Antibody Fv variants against the CRISPR-associated protein Cmr5

The target was Cmr5, a type III-B CRISPR/RAMP module-associated protein from the Terrabacteria group. The site was mostly helical, taking in a stretch from E40 to Q51, another from K67 to R81, the loop residues S82 and D83, and S4 and T8 near the N-terminus. All structures and binding changes described here were predicted by computation, and none was observed in an experiment.

Target sequence: MTDSMWQTAHAIARDLVQRHCDPNELHKAFVYLRTHKNGEQFFRFLNALVQHGRFLVRSRRTLEYYKAMLEVCQQHLRAYRSDAEAMQQVLGWAIRLMRFYMTQQMRTERRPDRPRRRRRR

Starting Fv: VH: EVQLVESGGGLVQPGGSLRLSCAASGFILSKYYIHWVRQAPGKGLEWIGEILTGASKANVHEKFKDRFTISVDKAKNSAYLQMNSLRAEDTAVYYCTRTSSKSVFESGFDVWGQGTLVTVSS VL: DIQLTQSPSSLSASVGDRVTITCRASESLRVAVGNSLQWYQQKPGKAPKLLIYAANKLQSGVPSRFSGSGSGTDFTLTISSLQPEDFATYYCQQNWLPLTFGQGTKLEIK

Folding the sequences together gives this model.
Amino acid sequence: MTDSMWQTAHAIARDLVQRHCDPNELHKAFVYLRTHKNGEQFFRFLNALVQHGRFLVRSRRTLEYYKAMLEVCQQHLRAYRSDAEAMQQVLGWAIRLMRFYMTQQMRTERRPDRPRRRRRR
Amino acid sequence: EVQLVESGGGLVQPGGSLRLSCAASGFILSKYYIHWVRQAPGKGLEWIGEILTGASKANVHEKFKDRFTISVDKAKNSAYLQMNSLRAEDTAVYYCTRTSSKSVFESGFDVWGQGTLVTVSS
Amino acid sequence: DIQLTQSPSSLSASVGDRVTITCRASESLRVAVGNSLQWYQQKPGKAPKLLIYAANKLQSGVPSRFSGSGSGTDFTLTISSLQPEDFATYYCQQNWLPLTFGQGTKLEIK
Repeated sequence: MTDSMWQTAHAIARDLVQRHCDPNELHKAFVYLRTHKNGEQFFRFLNALVQHGRFLVRSRRTLEYYKAMLEVCQQHLRAYRSDAEAMQQVLGWAIRLMRFYMTQQMRTERRPDRPRRRRRR
Repeated sequence: EVQLVESGGGLVQPGGSLRLSCAASGFILSKYYIHWVRQAPGKGLEWIGEILTGASKANVHEKFKDRFTISVDKAKNSAYLQMNSLRAEDTAVYYCTRTSSKSVFESGFDVWGQGTLVTVSS
Repeated sequence: DIQLTQSPSSLSASVGDRVTITCRASESLRVAVGNSLQWYQQKPGKAPKLLIYAANKLQSGVPSRFSGSGSGTDFTLTISSLQPEDFATYYCQQNWLPLTFGQGTKLEIK
């Protein structure tokens, strides 16, 4: 991983955590990329999720994850479209960084006066 | 003022090599893709490839990938097209142009250089 | 690769005419809620000039007589009242890899 690739992975992770994207959904897209070894097909897959997602998912929230993934990945990851191996490395680390940032965010956002029942919505 | 200026065109023998330069001014290069587009005399526009200058990552059309390389020199605020094994059909005006990296699918080529002529002839 | 086919290949028109040029893509150009389709004007000896991006958005500094429409695979550039400076060649273009242009439409004075 080059310094530029690490910067890209961090940027993707920060942006998606800020948008409250579920890293498990990004992981499914990563599995698609790893299986097909084609960076442009990864973007076509994300686009299909956005275009047809309302017929495939039980919740509006998951559709918002797809939109965030497409927007953030096209901003940061499209330069890797012709290098699926580098793209996999960047995306794989972005997912790990998301999980790390979300754990840290949960610790820093816990307030003494917040209700303990925060799993609602 | 936002500008792109190509240079390095000229006459070259078949099988030869040539390096084109694209000097950028008036904008933050790292936030843009720089593209190379060519136009043979009397013909349409043909995309060659792109580079995201902040990441120094290039995408080159399969047609050219074995012969053409795109690179960037951030210190000189410039992109380059290295062309090898040139053929007569590579005779064209070569343009550099840009798109925003933020909306890549929906961005247009909003700034173009003036073009530089490459002639490949015996 | 996505092929873009423009129609007509050439067109003769008079000043004041309403002109339409079409671009058909071999695959859908939809991306999220928008479309990956641009229009350019090119005069002889000059670089292309961006007119329309994202199918229907007018580039800054382009006269309002130019407009774009369409979605998916079928797109149209419209010039509502042709001016003398509008005689040129027009190209459509899309941003899926590899980026491609239509073959061009030459608009000539009648």

Numbering is sequential along each chain. Binder residues are marked VH or VL, and unmarked residues belong to the target. At the start, VH Y33, L52 and K57 gathered around A79, while VH F105 and VL W96 both touched F43. Salt bridges joined VH E50 to R81, VH K57 to D83 and VL E27 to R44. Each mutant was compared with the parent sequence, meaning the best design up to that point.

VH Y33F + VH S101M was predicted to weaken binding sharply. VH Y33, in CDR-H1, had rested on A79 and hydrogen-bonded to its backbone, while VH S101, in CDR-H3, only grazed Q74 and Q75. The mutant could not be placed reliably on the target. Losing the tyrosine hydroxyl or adding methionine's bulk may have been responsible, but the two were not separated.

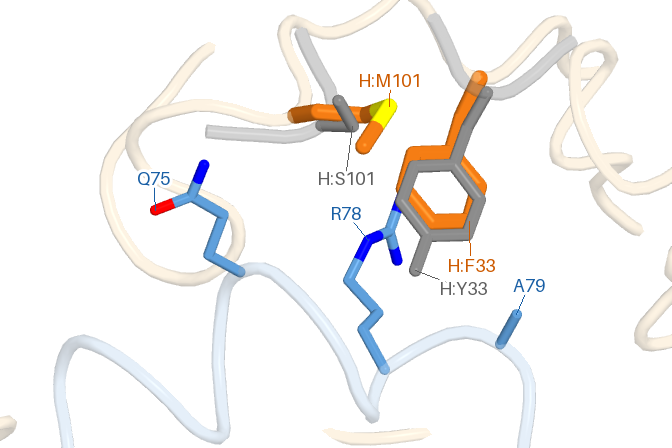
VH Y33F + VH S101M near target Q75, R78 and A79, with old side chains in gray, new ones in orange and target residues in blue. Each close-up shows one of several predicted models, with close polar atoms joined by dashes; the text counts only contacts that most of the models share.

VL N95Y, in CDR-L3, was expected to hurt binding. The tyrosine kept the backbone hydrogen bond to R81 and added packing against R78. Elsewhere, VH F105 lost contact with F43, and VL A32 gained contact with V50 as its backbone bond to Q51 gave way to one from VL R30. The larger ring may have unsettled neighboring loops.

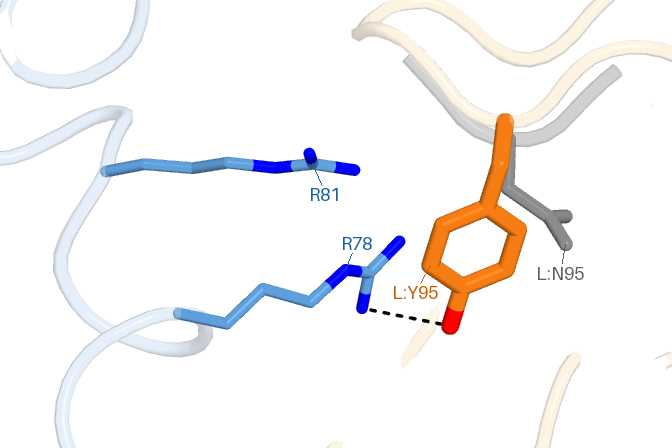
VL N95Y with target R78 and R81.

For VH L52Y + VL W96L, the prediction was much weaker binding. VH L52, in CDR-H2, had touched A79, and VL W96, in CDR-L3, had spread over E40, F43 and R44. No dependable binding arrangement emerged. Leucine offers less surface than tryptophan, though crowding by the new tyrosine was also possible.

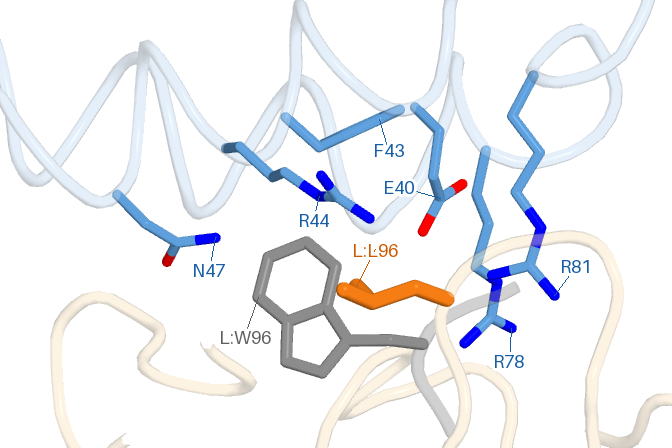
VL W96L with target E40, F43, R44, N47, R78 and R81.

VL R30H + VL A32W + VL N95E was predicted to weaken binding. In CDR-L1, histidine preserved the arginine's contacts with N47 and Q51. Tryptophan kept the backbone bond to N47, lost the one to Q51, and reached V50, L70 and E71. Glutamate retained the bond to R81 and formed a salt bridge with R78. These largely attractive contacts did not explain the decline.

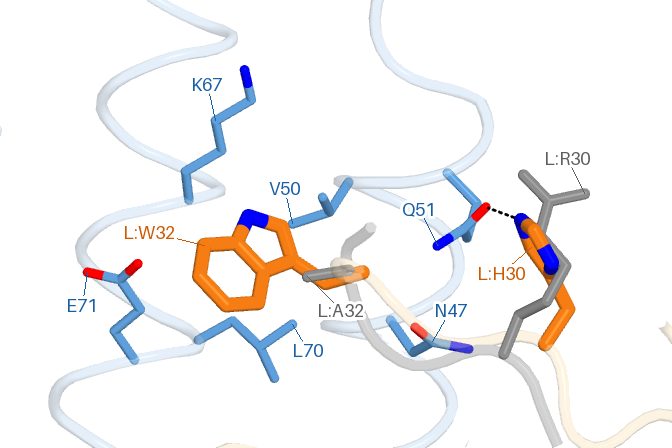
VL A32W and VL R30H with target N47, V50, Q51, K67, L70 and E71.

VL V31H alone was expected to hurt binding badly. The CDR-L1 valine had only brushed N47, Q51 and L70, yet with histidine the model found no convincing complex. A small nonpolar side chain may have been needed to fit the space or shape the loop.

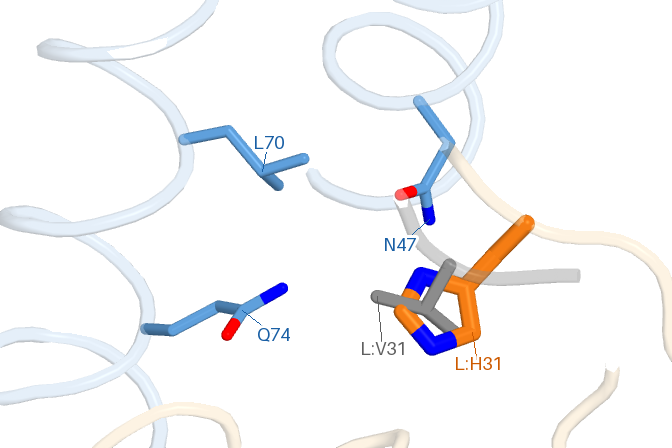
VL V31H with target N47, L70 and Q74.

Weaker binding was predicted for VH F105R, in CDR-H3. Phenylalanine had packed against F43 and Q74. Arginine instead formed a salt bridge with E40, but brought its positive charge close to R78 and R81. Repulsion and lost aromatic packing probably outweighed the new ion pair.

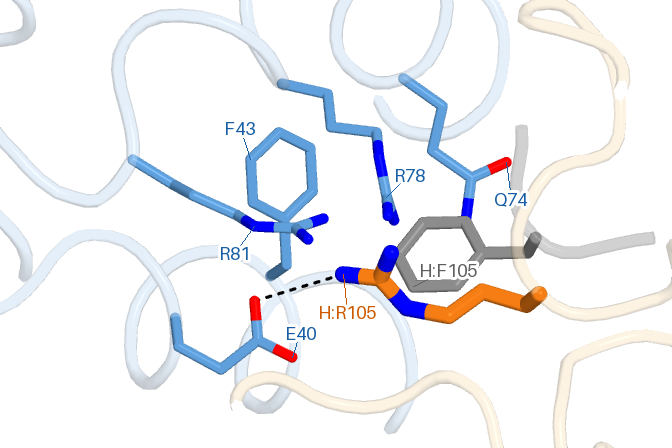
VH F105R with target E40, F43, Q74, R78 and R81.

VH N59D + VH F105P + VL V31H was predicted to weaken binding severely. VH N59, in CDR-H2, had hydrogen-bonded to S82, and proline removed the ring that met F43 and Q74. The mutant's position on the target was uncertain. Since VL V31H had been as damaging alone, little could be inferred about the other changes.

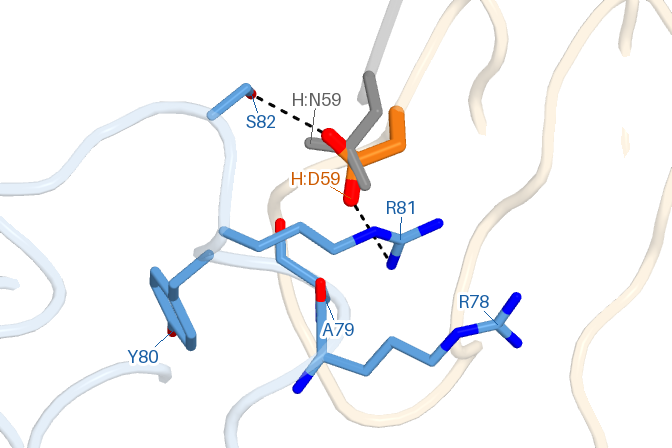
VH N59D with target R78, A79, Y80, R81 and S82.

VH F105W was expected to leave binding about the same. Tryptophan packed against F43 and Q74 just as phenylalanine had, suggesting that either aromatic ring suited this spot. The parent sequence kept phenylalanine.

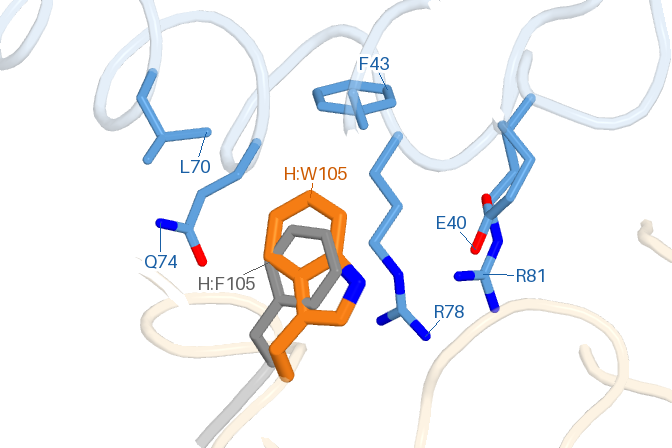
VH F105W with target E40, F43, L70, Q74, R78 and R81.

VL W96N was predicted to weaken binding greatly. Without the indole that had covered E40, F43 and R44, no trustworthy complex was obtained. Together with the earlier leucine mutant, this suggested that the patch needed a broad ring, able to meet both F43 and the aliphatic parts of its charged neighbors.

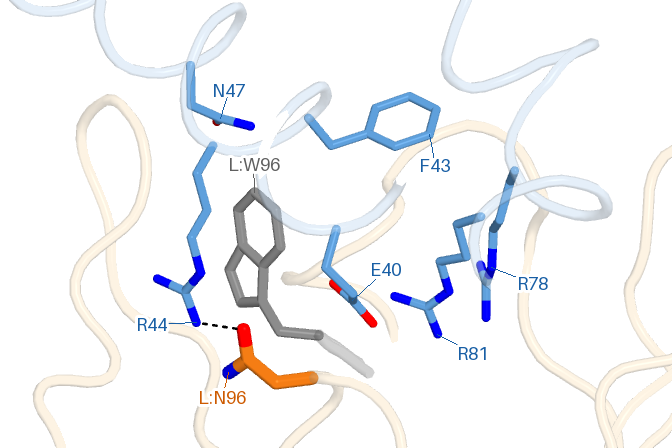
VL W96N with target E40, F43, R44, N47, R78 and R81.

With VH A55Y, in CDR-H2, binding was expected to suffer heavily. Alanine had made only glancing contact with S4, and the tyrosine mutant could not be positioned with confidence. There may have been too little room for a large ring at this edge of the site.

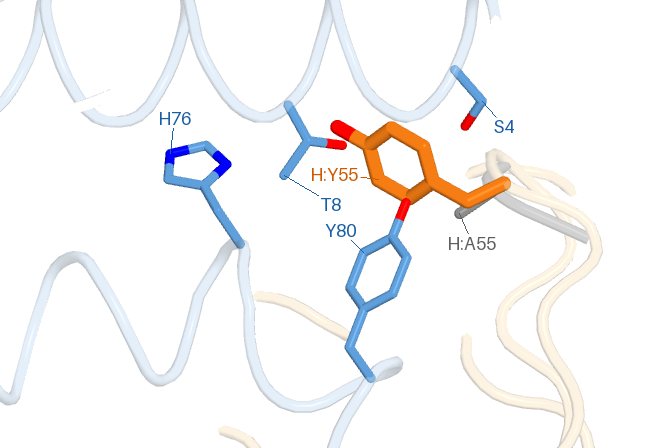
VH A55Y laid onto the parent's pose, with target S4, T8, H76 and Y80.

VH F109N, in CDR-H3, was predicted to strengthen binding. Neither residue touched the target consistently, but VH F105 gained a backbone hydrogen bond to Q74, while VL N95 lost its bond to R81. The effect was presumably indirect, perhaps through the way CDR-H3 sat. This mutant became the parent sequence.

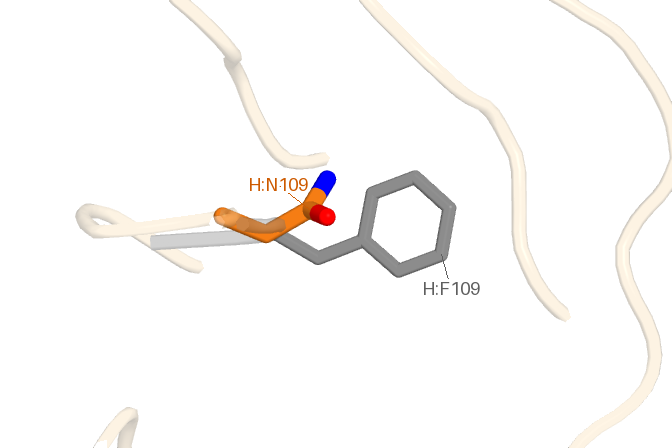
VH F109N, with no target residue close enough to be drawn.

VH A55P + VH S100D + VL A32L was expected to help binding. Proline gave up the backbone bond to S4 that alanine made in the current parent, and lightly touched S4, A79 and Y80. VH position 100, in CDR-H3, had no lasting target contact before or after. At VL position 32, the backbone bond moved from N47 to Q51, and leucine packed against L70 and E71. That nonpolar contact may have contributed, but tryptophan had reached the same residues in a poorer mutant, and no change was tested alone. All three were carried forward.

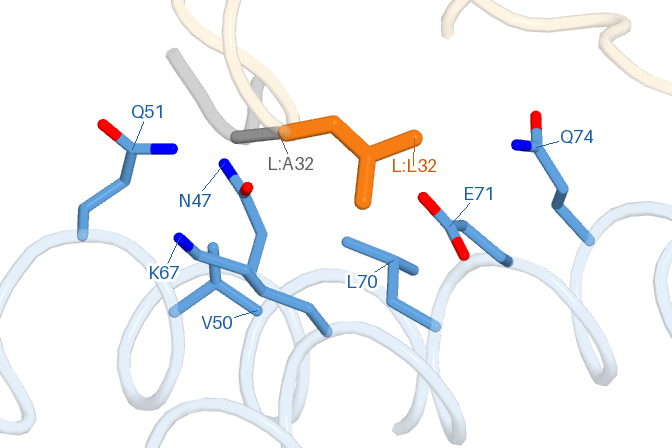
VL A32L with target N47, V50, Q51, K67, L70, E71 and Q74.

VH S101T was predicted to weaken binding. Serine had skimmed Q74 and Q75, whereas threonine skimmed only Q75. VH K102 lost its packing on Q75 and VL L97 traded R78 for E40, although VH E50 and VL N95 regained bonds to R81. The branched side chain may have shifted CDR-H3, but these mixed contacts gave no clear explanation.

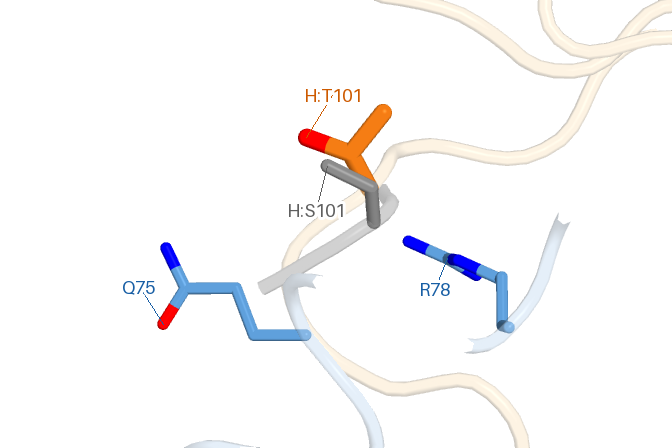
VH S101T with target Q75 and R78.

VH S101E was expected to hurt binding too. Glutamate packed against Q75 more substantially than serine had, but formed no salt bridge. Every replacement tried here was larger than serine and appeared in a poorer mutant, which suggested a preference for a small residue.

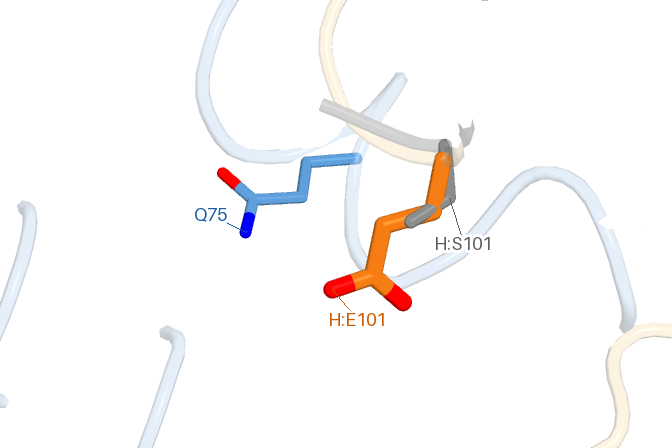
VH S101E with target Q75.

Stronger binding was predicted for VH S107D + VL P98G. VH position 107, in CDR-H3, made no regular target contact in either form. In CDR-L3, glycine lay lightly against R78 and R81, where proline had brushed only R81. VH E50 recovered its salt bridge to R81, and VL L97 its packing on E40. VH N59 exchanged bonds to the backbones of R78 and S82 for one to that of A79, and VH Y33 lost packing on R78. Added flexibility or negative charge may have eased the fit around the arginines, though neither was isolated. Both changes were kept.

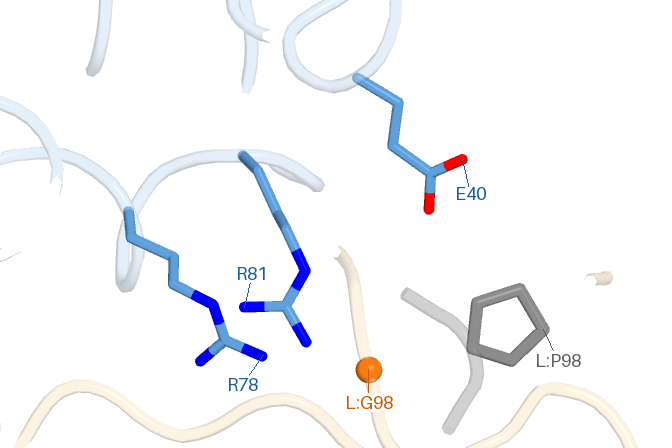
VL P98G with target E40, R78 and R81.

That mutant was the best overall, combining VH A55P + VH S100D + VH S107D + VH F109N with VL A32L + VL P98G. It had a confidently modelled interface and was predicted to bind far more strongly than the starting Fv.

Final Fv: VH: EVQLVESGGGLVQPGGSLRLSCAASGFILSKYYIHWVRQAPGKGLEWIGEILTGPSKANVHEKFKDRFTISVDKAKNSAYLQMNSLRAEDTAVYYCTRTDSKSVFEDGNDVWGQGTLVTVSS VL: DIQLTQSPSSLSASVGDRVTITCRASESLRVLVGNSLQWYQQKPGKAPKLLIYAANKLQSGVPSRFSGSGSGTDFTLTISSLQPEDFATYYCQQNWLGLTFGQGTKLEIK

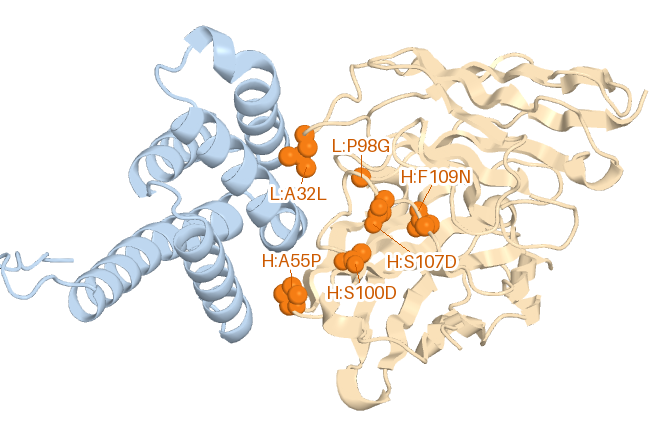
The whole final complex, with the target in pale blue, the binder in pale orange and side chains that differ from the start as orange spheres.

Overall, the predictions favored aromatic side chains against F43: tryptophan at VL 96, and phenylalanine or tryptophan at VH 105, which also met Q74. In the best design, VH Y33, L52, K57 and N59 surrounded A79, VL L97 packed between E40 and R81, and VL R30 and L32 hydrogen-bonded to N47 and Q51, with the leucine also covering L70 and E71. Opposite charges paired VH E50 with R78 and R81, VL E27 with R44, and VH K57 with D83.

The predictions also favored compact residues at VL 31, VH 55 and VH 101, and asparagine over phenylalanine at VH 109, away from the target. They disfavored shrinking VL W96, putting tyrosine at VL 95, and placing a positive charge at VH 105 beside R78 and R81. An added contact or salt bridge was not enough by itself to improve predicted binding.